# Reading an antibody interface with antibiotic biosynthesis monooxygenase

The target is antibiotic biosynthesis monooxygenase from an Actinomycetes bacterium: MSPPMIIIAGTISFDPAKREALETGFAAMQAETLQEAGCGSYEIYNSRTEAGTVLIFEKWESEEALAAHMVSPHMAAFGGVMGAIGITGIDINKYSGATEGPLR

The starting binder is an antibody Fv: VH: QVQLVQSGAEVKKPGASVKLSCKASGYTFTKYLIHWVRQAPGQSLEWLGWIDPHDGGTQYSQKFQDRVTITRDTSARTSYMELSSLRSGDTAVYFCARIGSDDGGQYFGYWGKGTLVTVSS VL: DIQMTQSPDSLAVSLGERATINCKSSQSYNGNYYYFNDLAWYQQKPGQPPKVLIYWVSTRASGVPDRFSASGSGTDFTLTISSLQAADVAVYYCHQYLLGVWTFGQGTKVEIK

This is the structural model for those sequences.
């Protein structure tokens, strides 16, 4: 039985006019985060129905890896980007205890 | 053990600049930001900015961005904070600080003892 | 900018009694912001740097006695000392990291009545 994965998933809402700034800041964040030990996935996806909403989806191998990510310099830098954009909503959750496997 | 050792007290005149140091030990210097925070006598704490020791990147408080410069020397494991155009309101204890633990909390758990800067004519 | 306002500015409490400190943030975002929002409380004694007591609104830092507890949501937060001891005489600060901004409250001085 493989160790449980930690999933971080949720939405970030923003003024659609600020999309380029968000995507540029996220690309910088993603480039650093994918080099972190224990990062399995790190991506955002556009909402098909809400122009100013993205889904963030992350996979982490351990609590230690996630904790190191949360205090990383690139996390602080991205926090500054989002503050400058004026994010209108964030609803991101941690899901622990999941076992990753094929659908069937 | 994480330690942040700060330089000694300074007395300055209005209009001058001051450059303070913060030497870090007990952890991998390039893995964590160094923050600078000040406290005027009898007043609250004010965040000045941070530096990423890995690449020298900084973010400054909007209030101080025109007067503060934070730098580092990675071989010396030391951050520096320079505040220019000093005025009497800049009299304060200046701290360096680091995020507290590997638990992911975004709080200052490690602090230097602080450096008193006195600005008087 | 985010403003953090504490009340009261000072508080005198008898030994063994409950002390309650309130903190109000000028800004809140809808939803769960754990990555980019950390509400903390610090204790500071004269001549010392602050010492963290609580982070993530209600999580006690390692080594902090359980007479310290905290709660809150949205913009309103509370630190409670359930039974004040002499060692608890200090100034207490709330602090928020929110979306790249680091803000301290003005402090609350706690004294023995």
């Amino acid at each position: 039985m493989s160790p449980p994965m930690i999933i971080i998933a949720g939405t970030i809402s923003f003024d659609p006019a600020k999309r380029e700034a968000l995507e540029t800041g996220f690309a910088a964040m993603q480039a650093e985060t994918l080099q972190e030990a224990g990062c399995g996935s790190y991506e955002i996806y556009n909402s098909r129905t809400e122009a100013g909403t993205v889904l963030i989806f992350e996979k982490w191998e351990s609590e230690e890896a996630l904790a190191a990510h949360m205090v990383s310099p690139h996390m602080a830098a991205f926090g500054g980007v989002m503050g400058a954009i004026g994010i209108t909503g964030i609803d991101i959750n941690k899901y622990s205890g999941a076992t990753e496997g094929p659908l069937r | 053990q994480v330690q942040l050792v700060q330089s000694g007290a300074e007395v300055k005149k209005p209009g001058a600049s001051v450059k303070l140091s913060c030497k870090a030990s007990g952890y991998t210097f390039t893995k964590y930001l160094i923050h600078w925070v000040r406290q005027a006598p009898g007043q609250s704490l004010e965040w000045l900015g941070w530096i990423d020791p890995h690449d020298g990147g900084t973010q400054y408080s909007q209030k101080f961005q025109d007067r503060v410069t934070i730098t580092r020397d990675t071989s010396a494991r030391t951050s520096y904070m320079e505040l220019s155009s000093l005025r009497s309101g800049d009299t304060a204890v200046y701290f360096c600080a680091r995020i507290g633990s590997d638990d992911g909390g975004q709080y200052f758990g490690y602090w230097g003892k602080g450096t008193l800067v006195t600005v008087s004519s | 900018d985010i403003q953090m306002t504490q009340s009261p500015d000072s508080l005198a409490v008898s030994l063994g009694e409950r002390a309650t400190i309130n903190c109000k943030s000028s800004q809140s975002y809808n939803g769960n912001y754990y990555y980019f929002n950390d509400l903390a409380w610090y204790q500071q004694k004269p001549g010392q740097p602050p010492k963290v007591l609580i982070y993530w609104v209600s999580t006690r830092a390692s080594g902090v006695p359980d007479r310290f507890s905290a709660s809150g949501s949205g913009t309103d937060f509370t630190l409670t000392i359930s039974s004040l001891q002499a060692a608890d005489v200090a100034v207490y600060y709330c602090h928020q990291y929110l979306l790249g901004v680091w803000t301290f409250g003005q402090g609350t001085k706690v004294e023995i009545k």

The site is largely hydrophobic, combining a helical stretch from Leu66 to Gly83 with strand residues including Ile8, Glu58 and Gly89 to Asn93. The heavy chain covers the area around Val71 and Pro73, while CDR-L1 reaches both helices and strands.

Binder residues carry H: or L: for the heavy or light chain, target residues have no prefix, and numbering is sequential along each chain. All structures and binding effects are model predictions, so experiments might disagree. Each mutant is built on and compared with the baseline, the best design so far.

## H:G105L and L:Y29I

What do branched hydrophobic residues do at these CDR-H3 and CDR-L1 positions? Predicted binding is weaker. L:Ile29 loses the tyrosine's contact with Ile87, and H:Leu105 finds no lasting partner. Hydrogen bonds from H:Gln106 to the Met70 backbone and from L:Tyr35 to Glu58 also disappear.

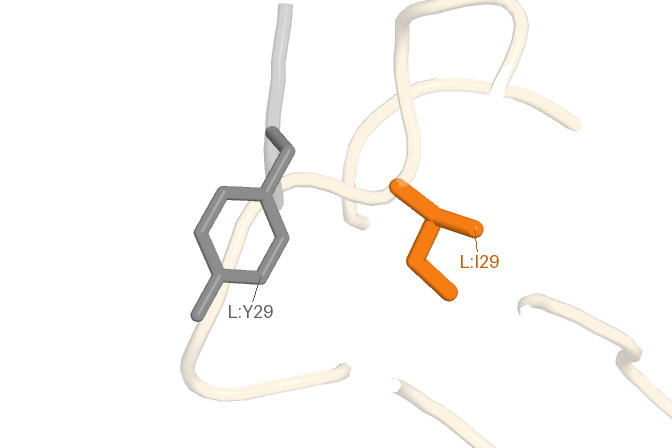
L:Y29I is overlaid with the old side chain gray and the new orange; target residues, blue in close-ups, are too distant to appear. Each close-up shows one of several predicted models, with close polar atoms joined by dashes; the text goes by what most predictions agree on, which may be fewer bonds.

## L:Y29L and L:Y33N

What if two CDR-L1 tyrosines become leucine and asparagine? The swaps are predicted to improve binding, and this mutant becomes the baseline. L:Leu29 lets go of Ile87, while L:Asn33 keeps Ile90 but loses Gly89. These losses do not explain the gain.

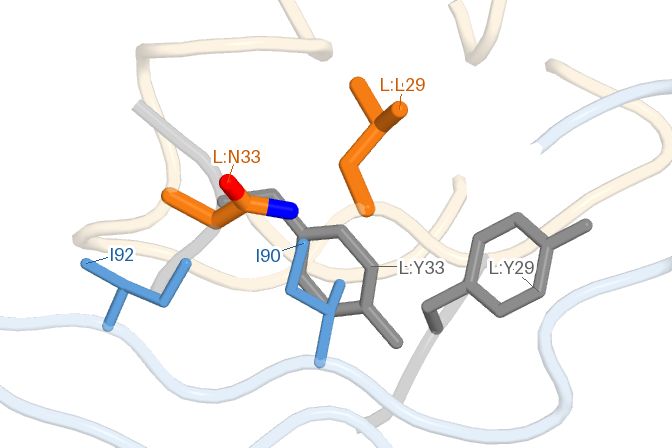
L:Y29L and L:Y33N appear with Ile90 and Ile92.

## H:L33Y and L:G100K

How do larger side chains fare in CDR-H1 and CDR-L3? Predicted binding is much weaker, and the binder cannot be placed reliably. In the baseline, H:Leu33 rests on Pro73 and L:Gly100 grazes Gly79 and Gly80. Either larger residue might crowd the helix.

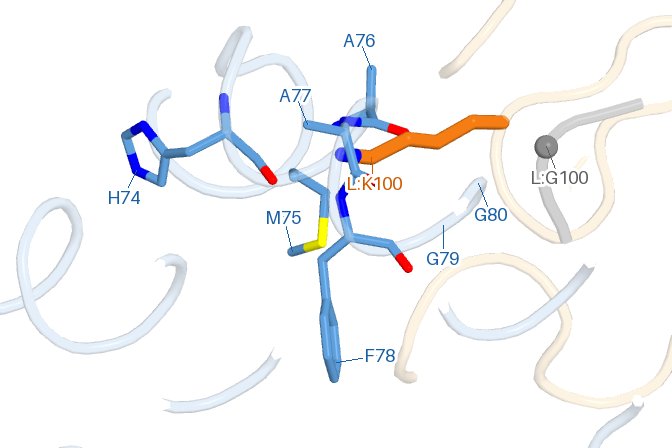
L:G100K is laid onto the baseline pose beside target residues His74 to Gly80.

## L:N32D and L:Y97D

What follows from adding two aspartates to the light chain? They are predicted to impair binding greatly, leaving the pose uncertain. L:Asn32 normally hydrogen-bonds to Asn93, and L:Tyr97 brushes Ala76 and Gly79. None of these partners offers a positive charge, which may make aspartate costly here.

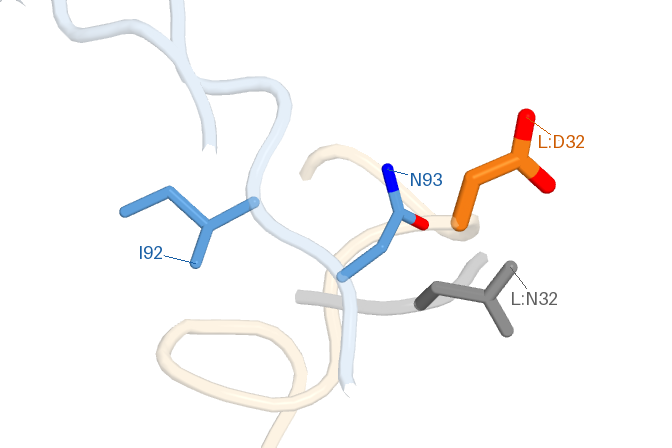
L:N32D is shown with Ile92 and Asn93.

## L:N30D and L:L99I

What happens when the swaps roughly preserve size? Predicted binding is weaker. L:Asp30 gains a backbone hydrogen bond with Ile90, and L:Ile99 adds Gly83 to the existing Met82 contact. However, L:Tyr35 loses Ile8 and Leu66, and L:Trp56 loses Met70, which may outweigh the local gains.

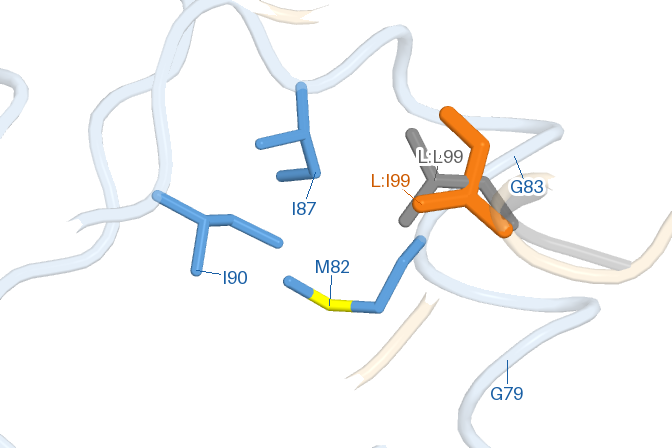
L:L99I appears with Met82, Gly83 and Ile87.

## L:N32T and L:F36N

How does CDR-L1 respond to threonine and asparagine? The pair is predicted to impair binding. L:Phe36 nestles among Met75, Phe78, Gly79, Met82 and Ile90, whereas L:Asn36 holds none of them, probably being too small and polar for this pocket. L:Thr32 also trades the Asn93 hydrogen bond for contact with Ile90, so neither swap alone can be blamed.

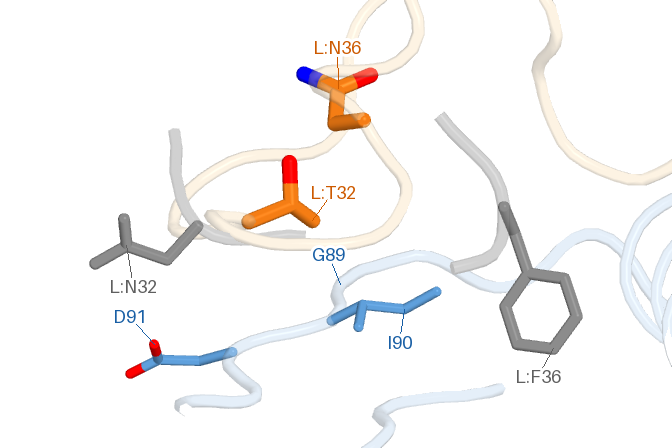
L:F36N and L:N32T are overlaid near Gly89, Ile90 and Asp91.

## H:D103N, L:Y35L, L:F36L and L:L99T

What if neighboring aromatics become leucines, alongside two polar replacements? Predicted binding is far weaker. L:Tyr35 spans Ile8, Leu66, Met70 and Met75 and hydrogen-bonds to Glu58, but leucine retains only Met75. L:Leu36 keeps just Met82 and Ile90, L:Thr99 loosens against Met82, and H:Asn103 still only skims Ala67. Hydrophobicity without the rings' reach appears insufficient.

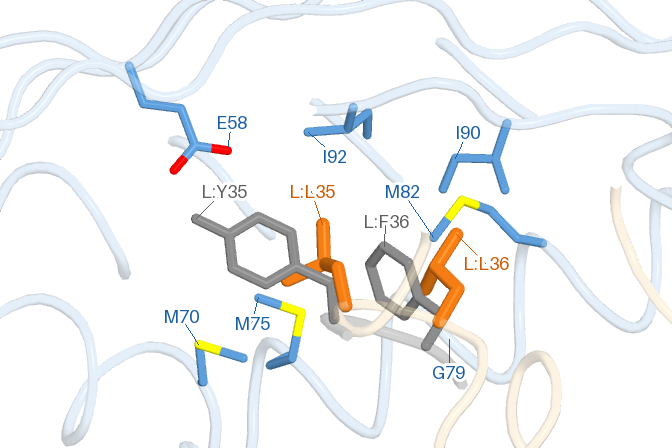
L:Y35L and L:F36L are shown with Glu58, Met70, Met75, Met82 and Ile90.

## H:K31G, H:D52M, H:G105D and L:Y35F

What comes of altering every heavy-chain CDR and removing a light-chain hydroxyl? This is predicted to impair binding severely, and no dependable pose emerges. L:Phe35 cannot make the tyrosine's hydrogen bond to Glu58. That may matter, but the heavy-chain swaps also change charges near Pro73 and Val71.

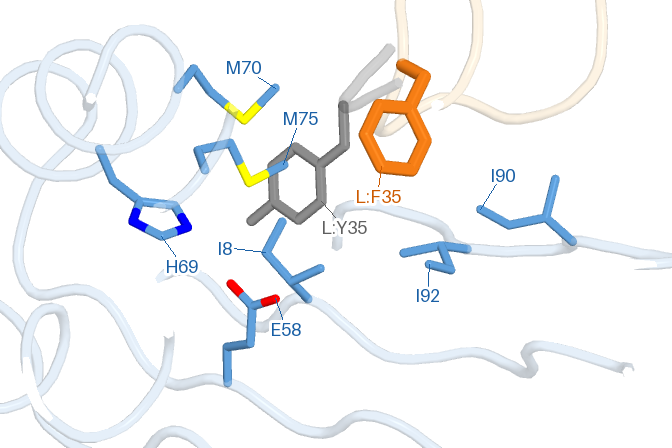
L:Y35F appears among Ile8, Glu58, Met70 and Met75.

## H:D103G and L:N30L

How do glycine in CDR-H3 and leucine in CDR-L1 fare together? Predicted binding is much weaker. L:Leu30 firms up a marginal contact with Ile90, but L:Asn33 loses that residue, H:Asp52 loses Pro73 and L:Tyr35 loses Ile8. H:Gly103 grazes Val71 instead of Ala67 and may make its loop too flexible.

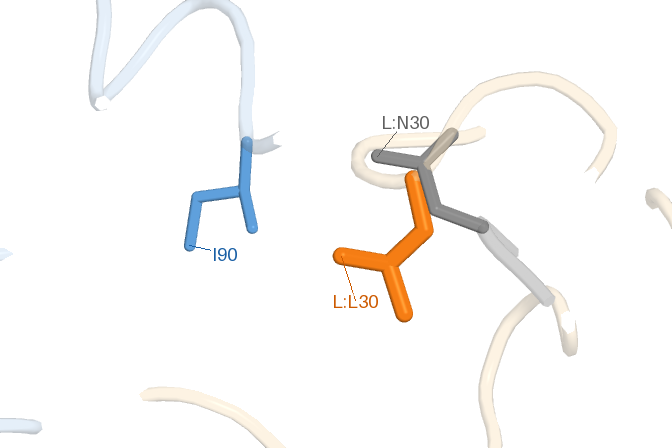
L:N30L is shown beside Ile90.

## H:D52W, H:G104N, L:N32P and L:Y35N

What results from introducing tryptophan, proline and two asparagines? Predicted binding is far weaker, with no trustworthy pose. L:Asn35 is probably too short to fill the tyrosine's pocket, and L:Pro32 lacks asparagine's hydrogen-bond donors near Asn93. The heavy-chain swaps add bulk near Pro73 and Met70, another possible cost.

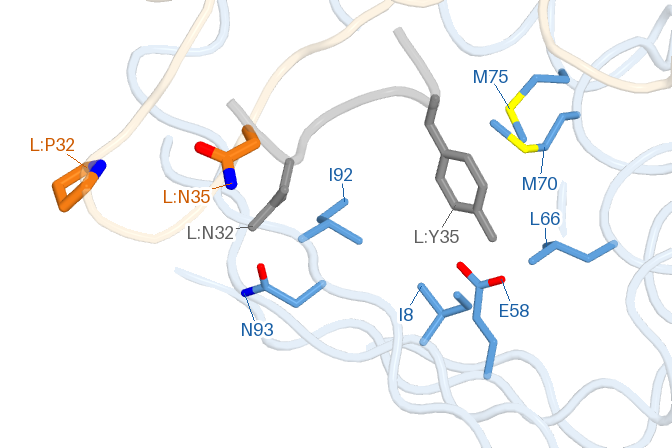
L:Y35N and L:N32P are laid onto the baseline pose with Ile8, Glu58, Met70, Ile92 and Asn93.

## H:L33N, H:I99T, L:N30Y and L:N33G

What if the heavy chain turns more polar while CDR-L1 gains tyrosine and glycine? The combination is predicted to impair binding sharply, and its placement is unresolved. In the baseline, H:Leu33 meets Pro73, H:Ile99 meets Val71, and both light-chain asparagines lie by Ile90. Polar replacements plausibly cover proline and valine less well.

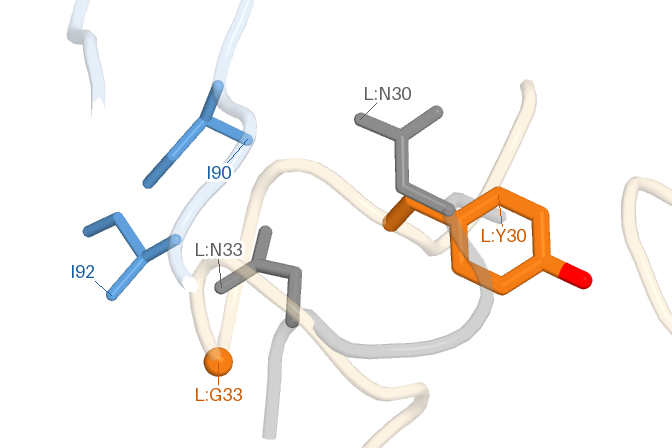
L:N30Y and L:N33G are laid onto the baseline pose near Ile90 and Ile92.

## H:G105P and L:L99W

What do proline in CDR-H3 and tryptophan in CDR-L3 bring? Predicted binding is much weaker. L:Trp99 keeps Met82, adds Gly83, Ile87 and Ile90, and forms a backbone hydrogen bond with Gly80. Yet L:Asn33 loses Ile90 and L:Trp56 loses Met70. The large ring may shift the binder, or H:Pro105, still skimming Val71, may constrain its loop.

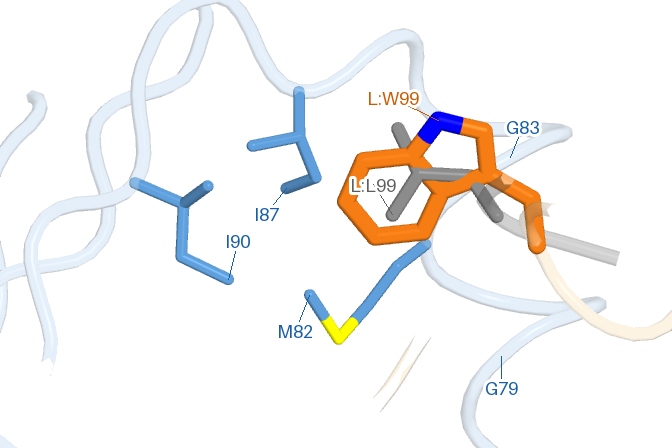
L:L99W appears with Met82, Gly83, Ile87 and Ile90.

## H:D52L and L:L99F

How does phenylalanine fare at that CDR-L3 position, paired with leucine in CDR-H2? The swaps are predicted to impair binding. H:Leu52 retains Pro73, L:Phe99 extends from Met82 to Gly83 and Ile87, and H:Leu33 gains Ala76. The added contacts leave the decline unexplained.

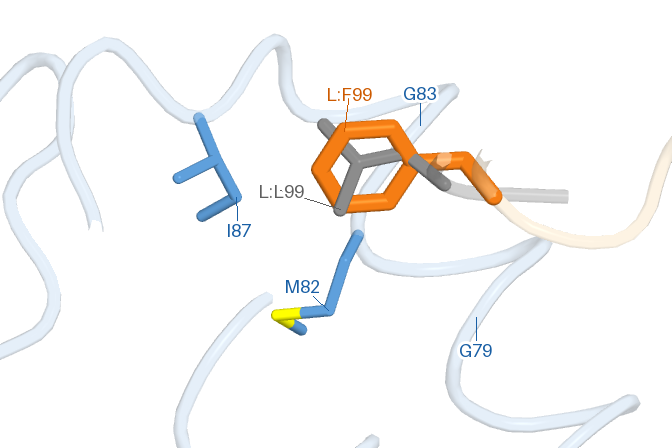
L:L99F is shown with Gly79, Met82, Gly83 and Ile87.

## H:D103T, L:L29Y, L:G31K and L:N33L

What happens when the original tyrosine returns with three other swaps? Predicted binding is weaker. Neither L:Tyr29 nor L:Lys31 engages the target steadily, L:Leu33 keeps Ile90, and H:Thr103 only brushes Ala67 and Met70. The contacts offer no clear cause.

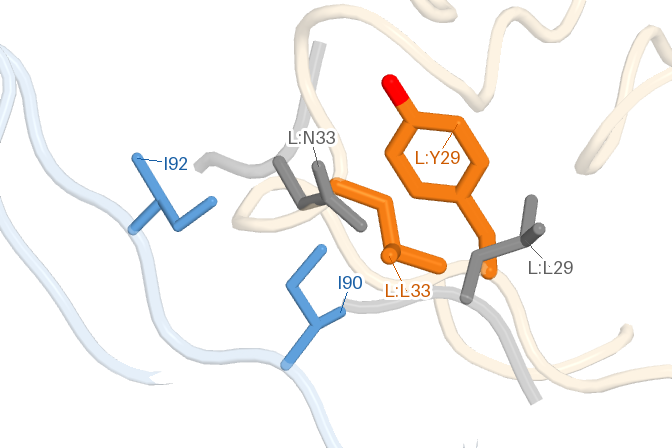
L:L29Y and L:N33L appear with Ile90 and Ile92.

## H:D102S and L:F36W

What if CDR-H3 sheds a charge while a CDR-L1 ring grows? Predicted binding is stronger, and both swaps enter the baseline. L:Trp36 keeps the phenylalanine's partners, reaches Met29 and hydrogen-bonds to the Met75 backbone. Indole offers a broader surface and an NH donor, which likely suit this pocket. H:Ser102 merely grazes Ala67, though it may also contribute.

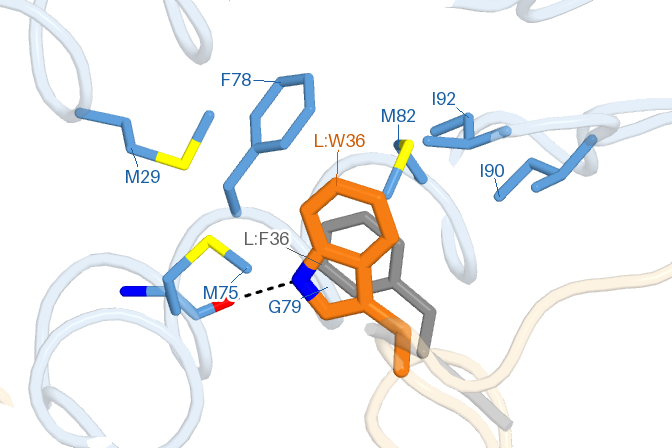
L:F36W is shown among Met29, Met75, Phe78, Met82 and Ile90.

## H:L33M, H:D55N, H:G109D and L:L29Y

How does restoring L:Tyr29 play out alongside three heavy-chain swaps? The set is predicted to improve binding and is carried forward. H:Met33 keeps Pro73 and adds Ala76, plausibly through its longer, flexible side chain, while H:Trp50 gains Pro73. L:Tyr29 meets Ile87, whereas the baseline's leucine lies against Ile90, and L:Asn30 loses a backbone hydrogen bond to Ile90. H:Asn55 and H:Asp109 make no lasting target contact, but indirect effects remain possible.

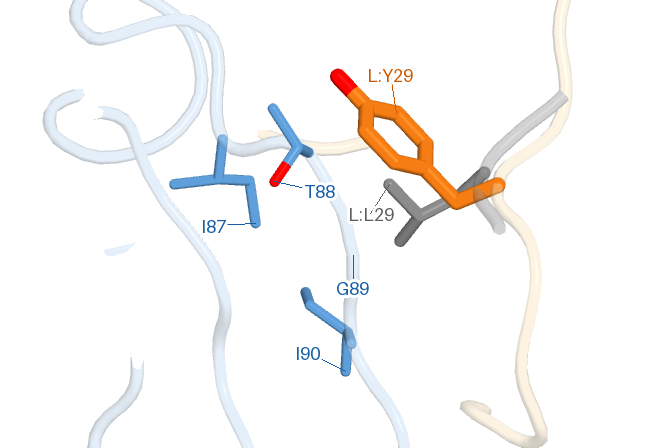
L:L29Y appears beside Ile87, Thr88, Gly89 and Ile90.

## H:H54R, H:S102L, L:G31Y and L:W36E

What is the effect of two charged replacements and two bulkier neutral ones? Predicted binding is weaker. H:Arg54 forms a salt bridge with Glu32, but L:Glu36 loses all the tryptophan's contacts, probably because a carboxylate is costly to bury. L:Asn32 also loses its backbone hydrogen bond with Ile92, while H:Leu102 and L:Tyr31 stay peripheral.

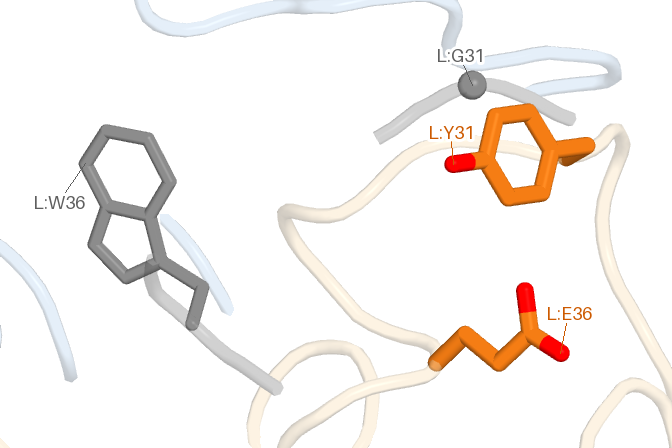
L:W36E and L:G31Y are overlaid, with no target residue near enough to draw.

## The resulting design

The best design overall is the mutant that introduces H:L33M, H:D55N, H:G109D and L:L29Y: VH: QVQLVQSGAEVKKPGASVKLSCKASGYTFTKYMIHWVRQAPGQSLEWLGWIDPHNGGTQYSQKFQDRVTITRDTSARTSYMELSSLRSGDTAVYFCARIGSSDGGQYFDYWGKGTLVTVSS VL: DIQMTQSPDSLAVSLGERATINCKSSQSYNGNNYYWNDLAWYQQKPGQPPKVLIYWVSTRASGVPDRFSASGSGTDFTLTISSLQAADVAVYYCHQYLLGVWTFGQGTKVEIK

Its predicted binding is far stronger than the starting binder's, and its interface is modelled with confidence. It differs from the start by H:L33M, H:D55N, H:D102S, H:G109D, L:Y33N and L:F36W, with L:Tyr29 restored.

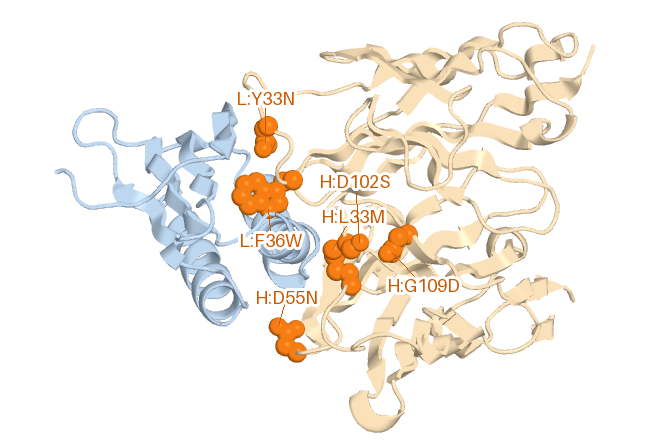
The final complex shows the target in pale blue, the binder in pale orange and the changed side chains as orange spheres.

## What this target wants

Because no swap is tested alone, these preferences are inferences. The predictions favor neighboring aromatics in CDR-L1 that combine hydrophobic packing with hydrogen bonding: L:Tyr35 reaching Glu58, and L:Trp36 filling the methionine-rich pocket and bonding to the Met75 backbone. Along the strand, they favor L:Asn32 for hydrogen bonds to Ile92 and Asn93, with L:Asn33 against Ile90.

Across the helical surface, they favor nonpolar cover from H:Met33 and H:Trp50 at Pro73 and Ala76, H:Ile99 at Val71, and L:Leu99 at Met82, with H:Asp52 retained beside Pro73.

They disfavor mutants that replace L:Tyr35, put a smaller or charged residue in the L:Trp36 pocket, or substitute the closely approaching H:Gly104, H:Gly105 and L:Gly100. Extra contact alone is a poor guide: aromatics in place of L:Leu99 touch more of the target, yet predicted binding is weaker in the mutants that carry them.